The target is an Fe-S oxidoreductase, or possibly one domain of it, from an unclassified member of Candidatus Bathyarchaeota. The site combines a short helix, a pair of strands and the surrounding loops, presenting hydrophobic side chains interspersed with charged ones.

Target sequence: MVTIGEPHIVMPMFDTRLRFECQKCGACCSFSLKRLKIVPLELYPAEVARLSRLGYSSEFRRIRNRFFLNMDGRGVCPFLTRDRLCGLRLETGWTPINCRLFPFTLYTRDGIHVLTVNWEYAARVGCRGFGHGPTIAERISEYEKIAWEIDRLIEAMRL

Starting design, a 73-residue minibinder: QRRRERKEILKELFEEGLLELFEFLVRLFEDFREESRDGGVTDEEVRRFFEIFTGILAQLAFVLEQYLEFFNQ

Co-folded model of the target and the binder:
């Protein structure tokens, strides 16, 4: 059993010399769900509870025990500001895990984490972050911290 | 849990990732065909599709290489 505080291993499915840095373009927060045939970013139940405590109970939607951000009919995130920044982050200092990971995804099973690029979502929204900033290798510890956070959220779901 | 079980889980995750990439390639070509039927694709759209296509191909090559090195020994 992995104990709390032990390092979690993240195994990348891509060459970690890949560079990525968010260009704050807002593309991943504003896309047409209908035209692009993709779903909004998924929320863990604990994140839904946090949104509710913060007063944002109408900003997510439940579909068959899964929770998603409640994008409007044009696919715009309720937290997207006119300056194309995240209002939730600006007001609270926190954002959901899958927003922090975008365009990356962590596949998790029994404490094992595989980091991949969600090329479909990146392409469909027009993410502009590739080729900028540090390599993923230089930032791997950030993803390890997120993997640890995911393990805690998954454990909470089993209760 | 045994290390052998963890290696098998990692293998499953890599295989699922490979399948996802192939499925996206199919959808990517379907989207390109649909856009071509509409009478044209902008230079920007072409550039973005090739950028993503090369990214997917690079990831596929990497995953296959890691799979062969890690799981075929």
């Amino acid at each position: 059993m992995v104990t709390i505080g032990e390092p979690h291993i993240v195994m990348p499915m891509f060459d970690t010399r890949l560079r990525f840095e968010c260009q704050k373009c807002g593309a991943c927060c504003s896309f047409s769900l209908k035209r692009l045939k993709i779903v909004p970013l998924e929320l863990y139940p604990a994140e839904v509870a946090r949104l509710s405590r913060l007063g944002y109970s109408s900003e997510f939607r439940r579909i068959r025990n899964r929770f998603f951000l409640n994008m409007d009919g044009r696919g715009v995130c309720p937290f997207l500001t006119r300056d194309r920044l995240c209002g939730l982050r600006l007001e609270t200092g926190w954002t959901p895990i899958n927003c922090r990971l975008f365009p990356f995804t962590l596949y998790t099973r029994d404490g094992i984490h595989v980091l991949t690029v969600n090329w479909e979502y990146a392409a469909r929204v027009g993410c502009r972050g590739f080729g900028h900033g540090p390599t993923i290798a230089e930032r791997i510890s950030e993803y390890e911290k997120i993997a640890w956070e995911i393990d805690r959220l998954i454990e909470a779901m089993r209760l | 849990q045994r290390r052998r079980e963890r290696k098998e889980i990692l293998k499953e995750l890599f295989e699922e990732g490979l399948l996802e990439l192939f499925e996206f390639l199919v959808r990517l070509f379907e989207d390109f065909r649909e856009e071509s039927r509409d009478g044209g694709v902008t230079d920007e759209e072409v550039r973005r599709f090739f950028e993503i296509f090369t990214g997917i191909l690079a990831q596929l090559a990497f995953v296959l290489e890691q799979y062969l090195e890690f799981f075929n020994q």

All structures and binding effects described here are computer predictions, and none comes from an experiment.

The binder's first helix runs across target M11, R109, I112 and V114, then continues past W119, E120 and R124. Its second helix meets target A123, W119 and the loop from M13 to D15. Mutations are always in the binder, and each design is built on the running best and compared with it.

## Design 1: E12T/I56M

The predicted verdict on E12T/I56M is an impaired binder. In the starting design, binder E12 forms a salt bridge with target R109, and binder I56 rests against target W119. Threonine removes the charge, and methionine replaces a branched side chain with a longer, more flexible one. The variant has no reliable pose, so either could be responsible.

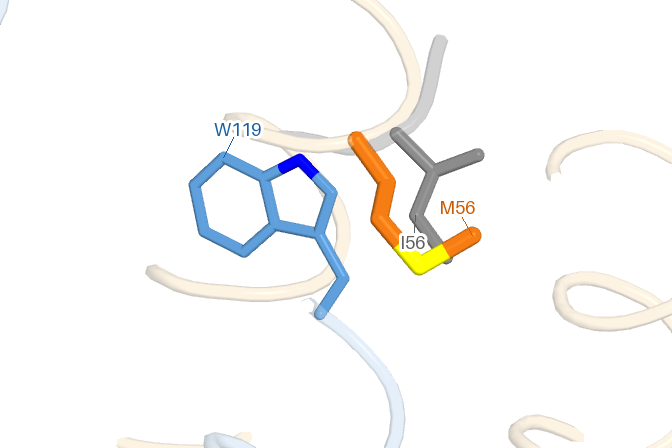
I56M beside target W119, with the old side chain in gray, the new one in orange and target residues in blue. Dashes in these pictures mark polar contacts in a single prediction; only those that persist from model to model count as bonds in the text.

## Design 2: L10M/L13E/Q59L

In the modelled complex, L10M/L13E/Q59L is a strongly affinity-reducing change. Binder L10 and L13 normally share a hydrophobic patch around target I112, a costly place to bury a glutamate. Binder Q59 hydrogen-bonds to target T116, W119 and the M13 backbone, which a leucine side chain cannot do. The new placement is uncertain, and these possible costs cannot be separated.

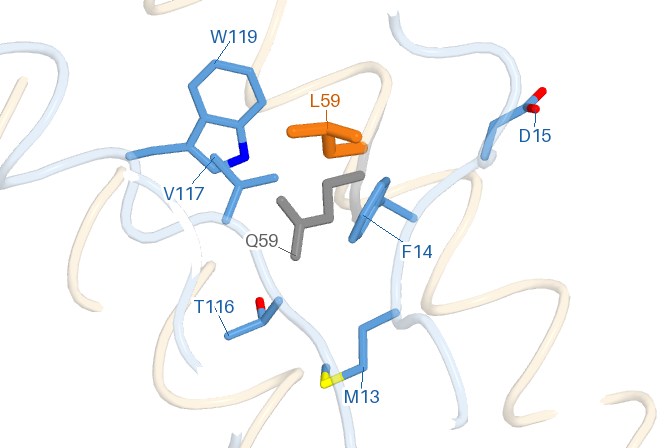
Q59L, laid onto the earlier design's pose, among target M13, F14, T116 and W119.

## Design 3: I9Q/Q59Y

With I9Q/Q59Y in place, the binder is predicted to fall far short of the running best. Binder I9 had lain against target R109, D110 and I112, and glutamine makes that surface more polar. Tyrosine at 59 can hydrogen-bond, but its rigid ring may not fit the space glutamine occupied. No dependable pose is available to check this.

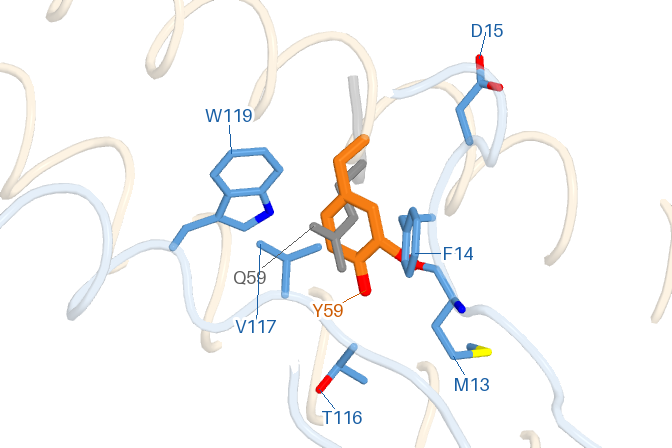
Q59Y near target M13, F14, D15 and W119.

## Design 4: R6I/Q59L

R6I/Q59L is expected to weaken binding greatly. Isoleucine shortens binder R6, which leaned on target I112, and leucine again removes the hydrogen bonds at 59. The complex cannot be modelled with confidence. Three large losses now share a bulky hydrophobic residue at 59, which casts suspicion on that position, although each includes other mutations.

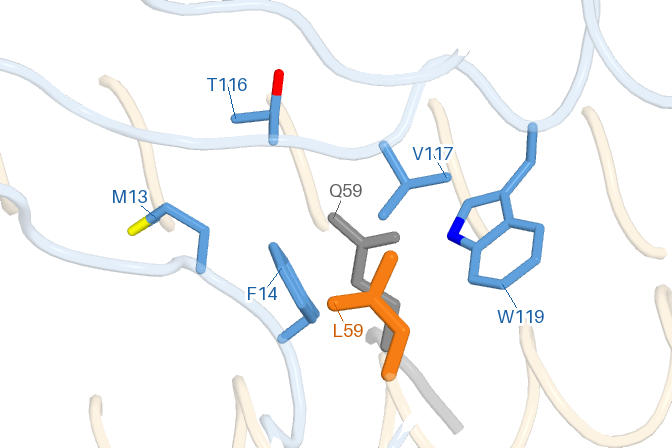
Q59L near target M13, F14, T116 and W119.

## Design 5: E12L/L21T/F24Y

Predictions for E12L/L21T/F24Y suggest poorer binding to the target. Leucine at 12 gives up the salt bridge to target R109. Binder L21 only grazed target W119, while binder F24 lay against W119 and E120, so threonine and tyrosine both bring hydroxyls toward that tryptophan. Without a trustworthy pose, the cause stays open.

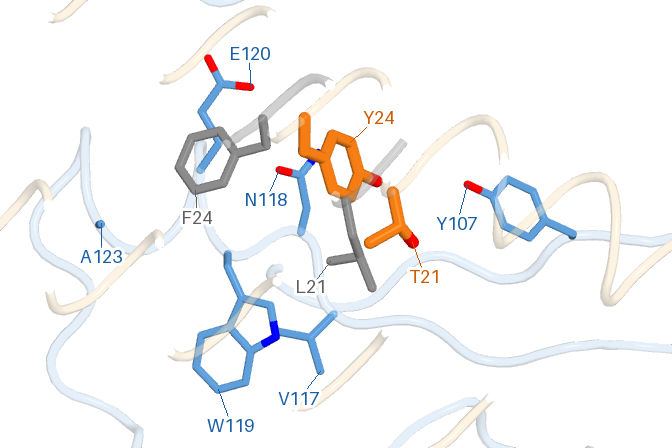
F24Y and L21T near target Y107, W119 and E120.

## Design 6: E16V/I56V/Q59F

For E16V/I56V/Q59F, the computed verdict is a severely impaired binder. Valine at 16 removes the other salt bridge to target R109, and valine at 56 offers less surface to target W119. Phenylalanine puts another large nonpolar group where Q59 made hydrogen bonds. Each is a plausible cost, but the variant's position on the target is unresolved.

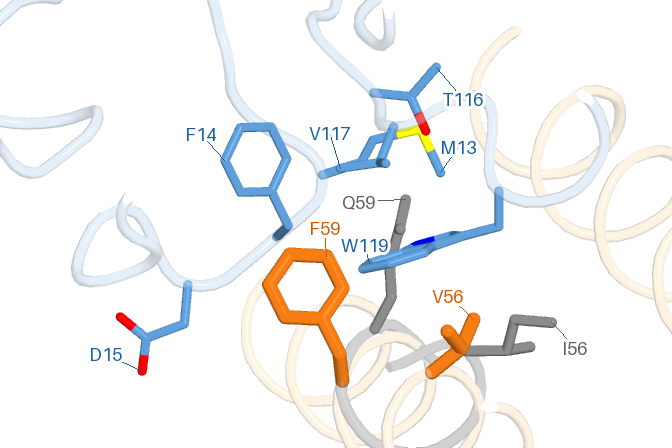
Q59F and I56V, laid onto the earlier design's pose, near target M13, F14 and W119.

## Design 7: D31Y/E51R/Q59S

D31Y/E51R/Q59S is predicted to be a strongly affinity-enhancing change. Binder Y31 trades the aspartate's salt bridge with target R124 for packing against A123 and R124. Position 51, previously without a steady partner, now lays an arginine against target F130. Binder S59 gives up the glutamine's hydrogen bonds, stays against target F14 and bonds to the D15 backbone.

Elsewhere, binder L21 settles onto target W119, I52 reaches target A122, and R48 approaches the like-charged target R128. Binder I9 leaves target R109 and I112, and binder E20 loses its hydrogen bond to target Y107. A small polar residue at 59 may let the helix seat better, which would fit the losses with bulky replacements, but the credit belongs to the set. All three mutations are carried forward.

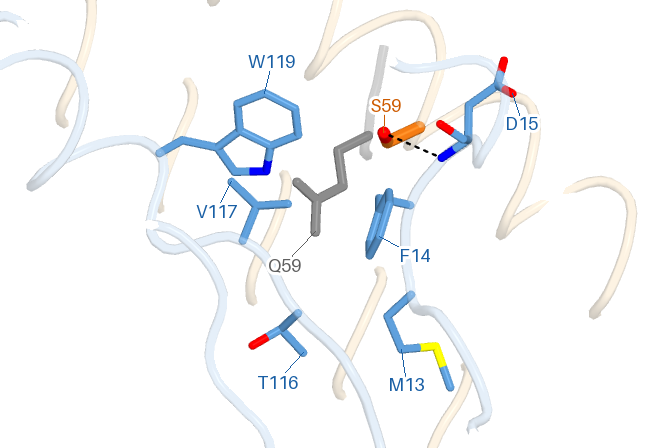
Q59S among target M13, F14, D15 and W119.

## Design 8: E12L/L28S

Carrying E12L/L28S, the binder is expected to underperform the running best by a wide margin. Binder L12 finds no lasting contact to replace the salt bridge with target R109. Binder L28 had only brushed target A123, and serine merely skims W119, E120 and A123. Other contacts disappear too: binder L21 with target W119, Y31 with target A123, and S59 with the target D15 backbone. The interface appears to loosen well beyond the mutated positions.

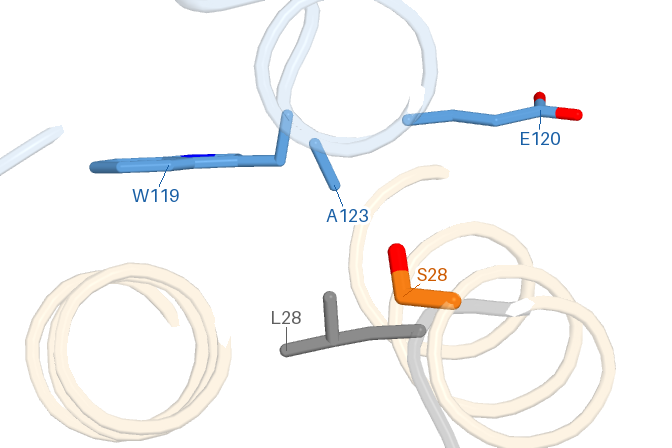
L28S facing target W119, E120 and A123.

## Design 9: I9V/E12Q/R27M

I9V/E12Q/R27M is expected to weaken binding sharply. Valine trims binder I9, which touched target D110. Glutamine and methionine roughly preserve the shapes of binder E12 and R27 but neutralize their salt bridges to target R109 and E120. No convincing pose emerges. Every design that removes the acid at 12 has lost ground, suggesting that its charge matters.

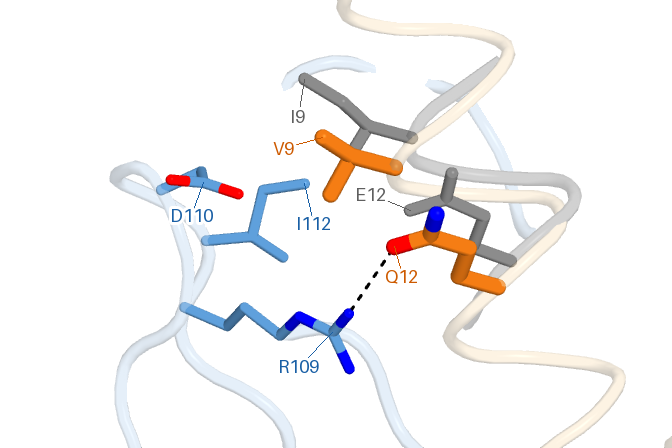
I9V and E12Q near target R109, D110 and I112.

## Design 10: L10I/F24S

Modelling L10I/F24S points to better binding to the target. Binder I10 keeps the leucine's contact with target I112 but releases M11. Binder S24 still touches target W119, without the phenylalanine's contacts to N118 and E120. The contacts, being reduced, do not explain the gain, though removing a bulky ring may ease crowding against the target helix. Both mutations join the running best.

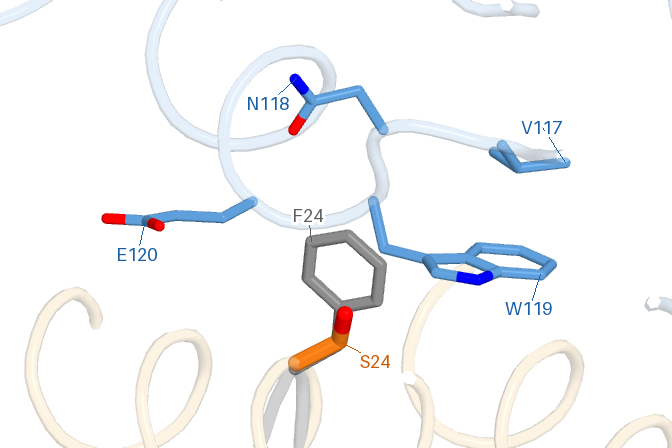
F24S beside target N118, W119 and E120.

## Design 11: E16K/I52L/S59L

The predicted verdict on E16K/I52L/S59L is a badly impaired binder. Lysine puts a positive charge where binder E16 paired with target R109. Leucine at 52 reshapes a side chain nestled among target W119, A122, A123 and F130. Leucine at 59 adds bulk and removes the hydrogen bond to the target D15 backbone. The pose is unreliable, but the result fits the earlier pattern at 59.

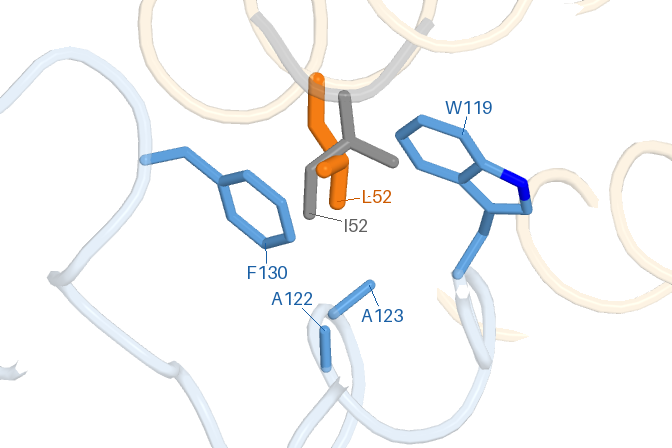
I52L, laid onto the earlier design's pose, among target W119, A122, A123 and F130.

## Design 12: E16T/L21Y

For the modelled complex, E16T/L21Y is a heavily affinity-reducing change. Binder T16 loses the salt bridge to target R109 and gains no stable partner. Binder Y21 keeps the leucine's contact with target W119, adds M13 and hydrogen-bonds to the backbones of M13 and V117. Binder S59, F62 and F70 also pick up contacts, with target W119, M13 and I4 respectively.

However, binder S24, Y31 and I52 part from target W119, A123 and A122 respectively. The larger ring may lever the binder away from the target helix, compounding the lost charge pair.

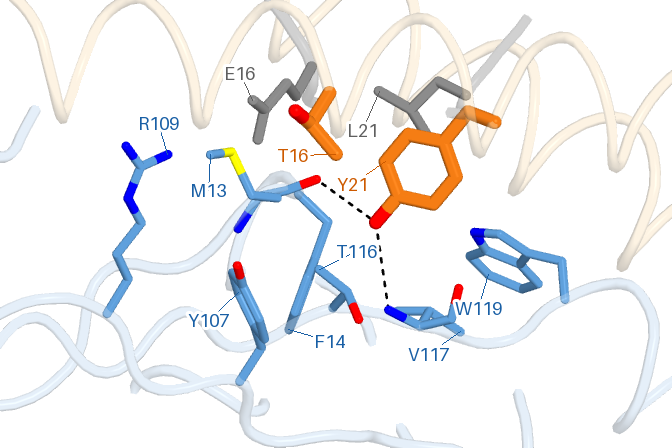
L21Y and E16T near target M13, R109, V117 and W119.

## Design 13: A58R/F62W

With A58R/F62W in place, the binder roughly matches the running best in predicted binding. Binder R58 rests on target D15, as alanine did, without forming a salt bridge. Binder W62 retains the phenylalanine's contacts with target F14 and D15 and extends to P12 and T16. This edge seems to accept larger side chains without rewarding them, and neither mutation is kept.

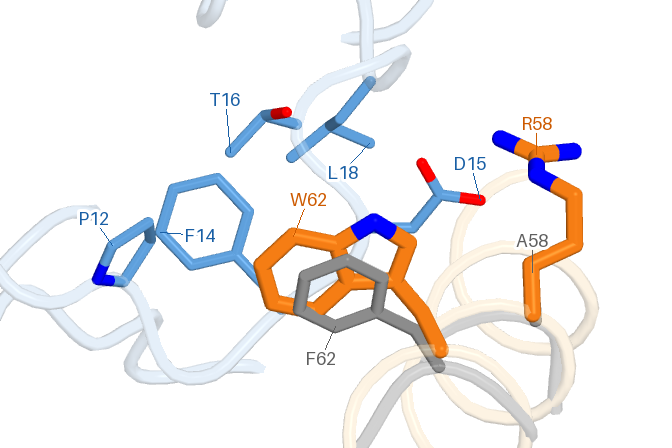
F62W and A58R along target P12, F14, D15 and T16.

## Design 14: I10V/L13N

I10V/L13N is expected to weaken binding substantially. The shorter binder V10 touches target M11 instead of I112. Binder N13 retains target M11 and V114 but loses the leucine's contacts with R109 and I112. Binder I9 reaches I112, evidently without compensating. As with L13E, a polar group on this hydrophobic patch is a likely cost, although both designs also alter position 10.

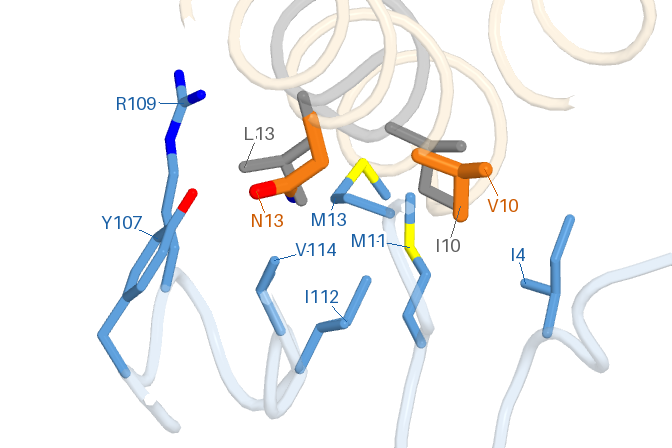
L13N and I10V near target M11, R109, I112 and V114.

## Design 15: E8R/L28V

Predictions for E8R/L28V indicate better binding to the target. Binder V28 sits against target W119 and A123, where leucine hardly reached A123, and binder Y31 gains a hydrogen bond to the target R124 backbone. Position 8 had no steady contact, and its new arginine lies near target R109, a like-charge pairing that offers no obvious benefit. A compact hydrophobic fit at 28 is the likelier explanation and agrees with the loss seen with serine, but it is not tested alone. Both mutations are retained.

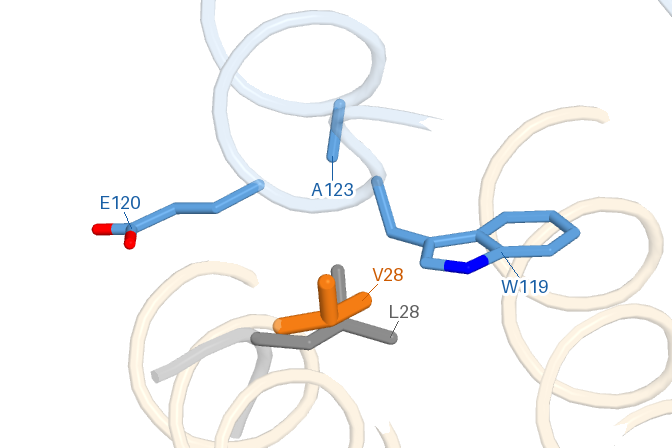
L28V beside target W119, E120 and A123.

## Design 16: I9L/F62Y

For I9L/F62Y, the computed verdict is an essentially equivalent binder. Binder L9 adds target I112 to the isoleucine's contacts with R109 and D110, and binder R8 is no longer close to target R109. Binder Y62 lies against target F14 and D15 just as phenylalanine did. These conservative swaps seem to be tolerated, and the running best is unchanged.

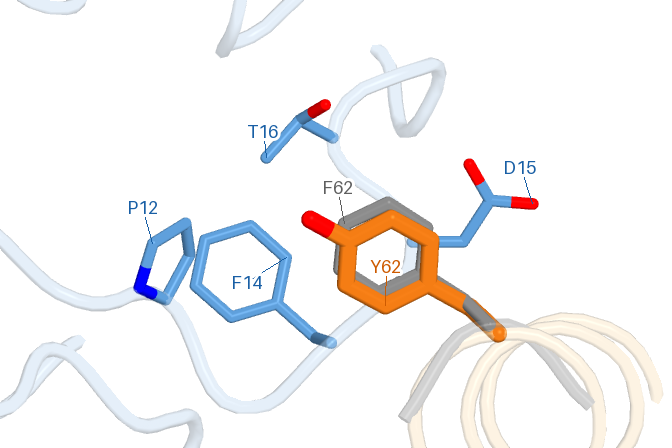
F62Y near target P12, F14, D15 and T16.

## The final design

The overall best is design 15, which carries E8R/L10I/F24S/L28V/D31Y/E51R/Q59S. It has a confidently modelled interface and is predicted to bind far better than the starting design.

Final sequence: QRRRERKRIIKELFEEGLLELFESLVRVFEYFREESRDGGVTDEEVRRFFRIFTGILASLAFVLEQYLEFFNQ

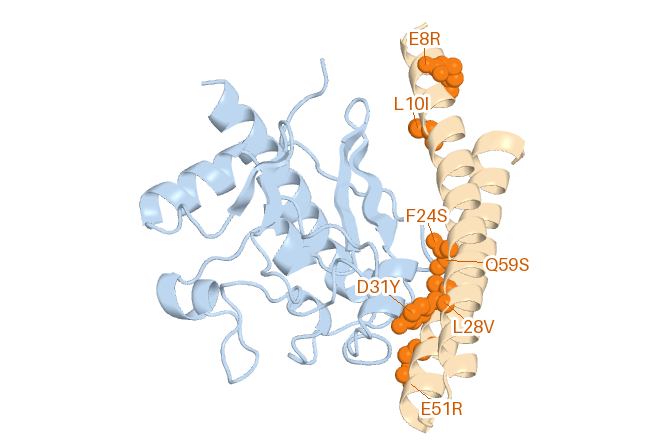
The final complex, with the target in pale blue, the binder in pale orange and side chains that differ from the start as orange spheres.

## What this target wants

Because the mutations come in groups, these preferences are inferences. On the binder's first helix, the predictions favor hydrophobic I10 and L13 over the patch around target I112, with glutamates at 12 and 16 pairing with target R109. Around target W119 and A123, they favor small or aliphatic side chains: binder L21, S24, V28, I52 and I56. Binder R27 pairs with target E120, while Y31 and R51 extend the packing to target R124 and F130.

Against the target loop at F14 and D15, the predictions favor a small hydrogen-bonding serine at binder 59. Position 62 tolerates phenylalanine, tyrosine or tryptophan.

They disfavor bulky hydrophobic residues at binder 59, loss of the acid at 12 or 16, and polar residues at 13, and more tentatively tyrosine at 21 or serine at 28. Added contacts alone do not reliably improve predicted binding, and each of the improved designs includes a side chain made smaller.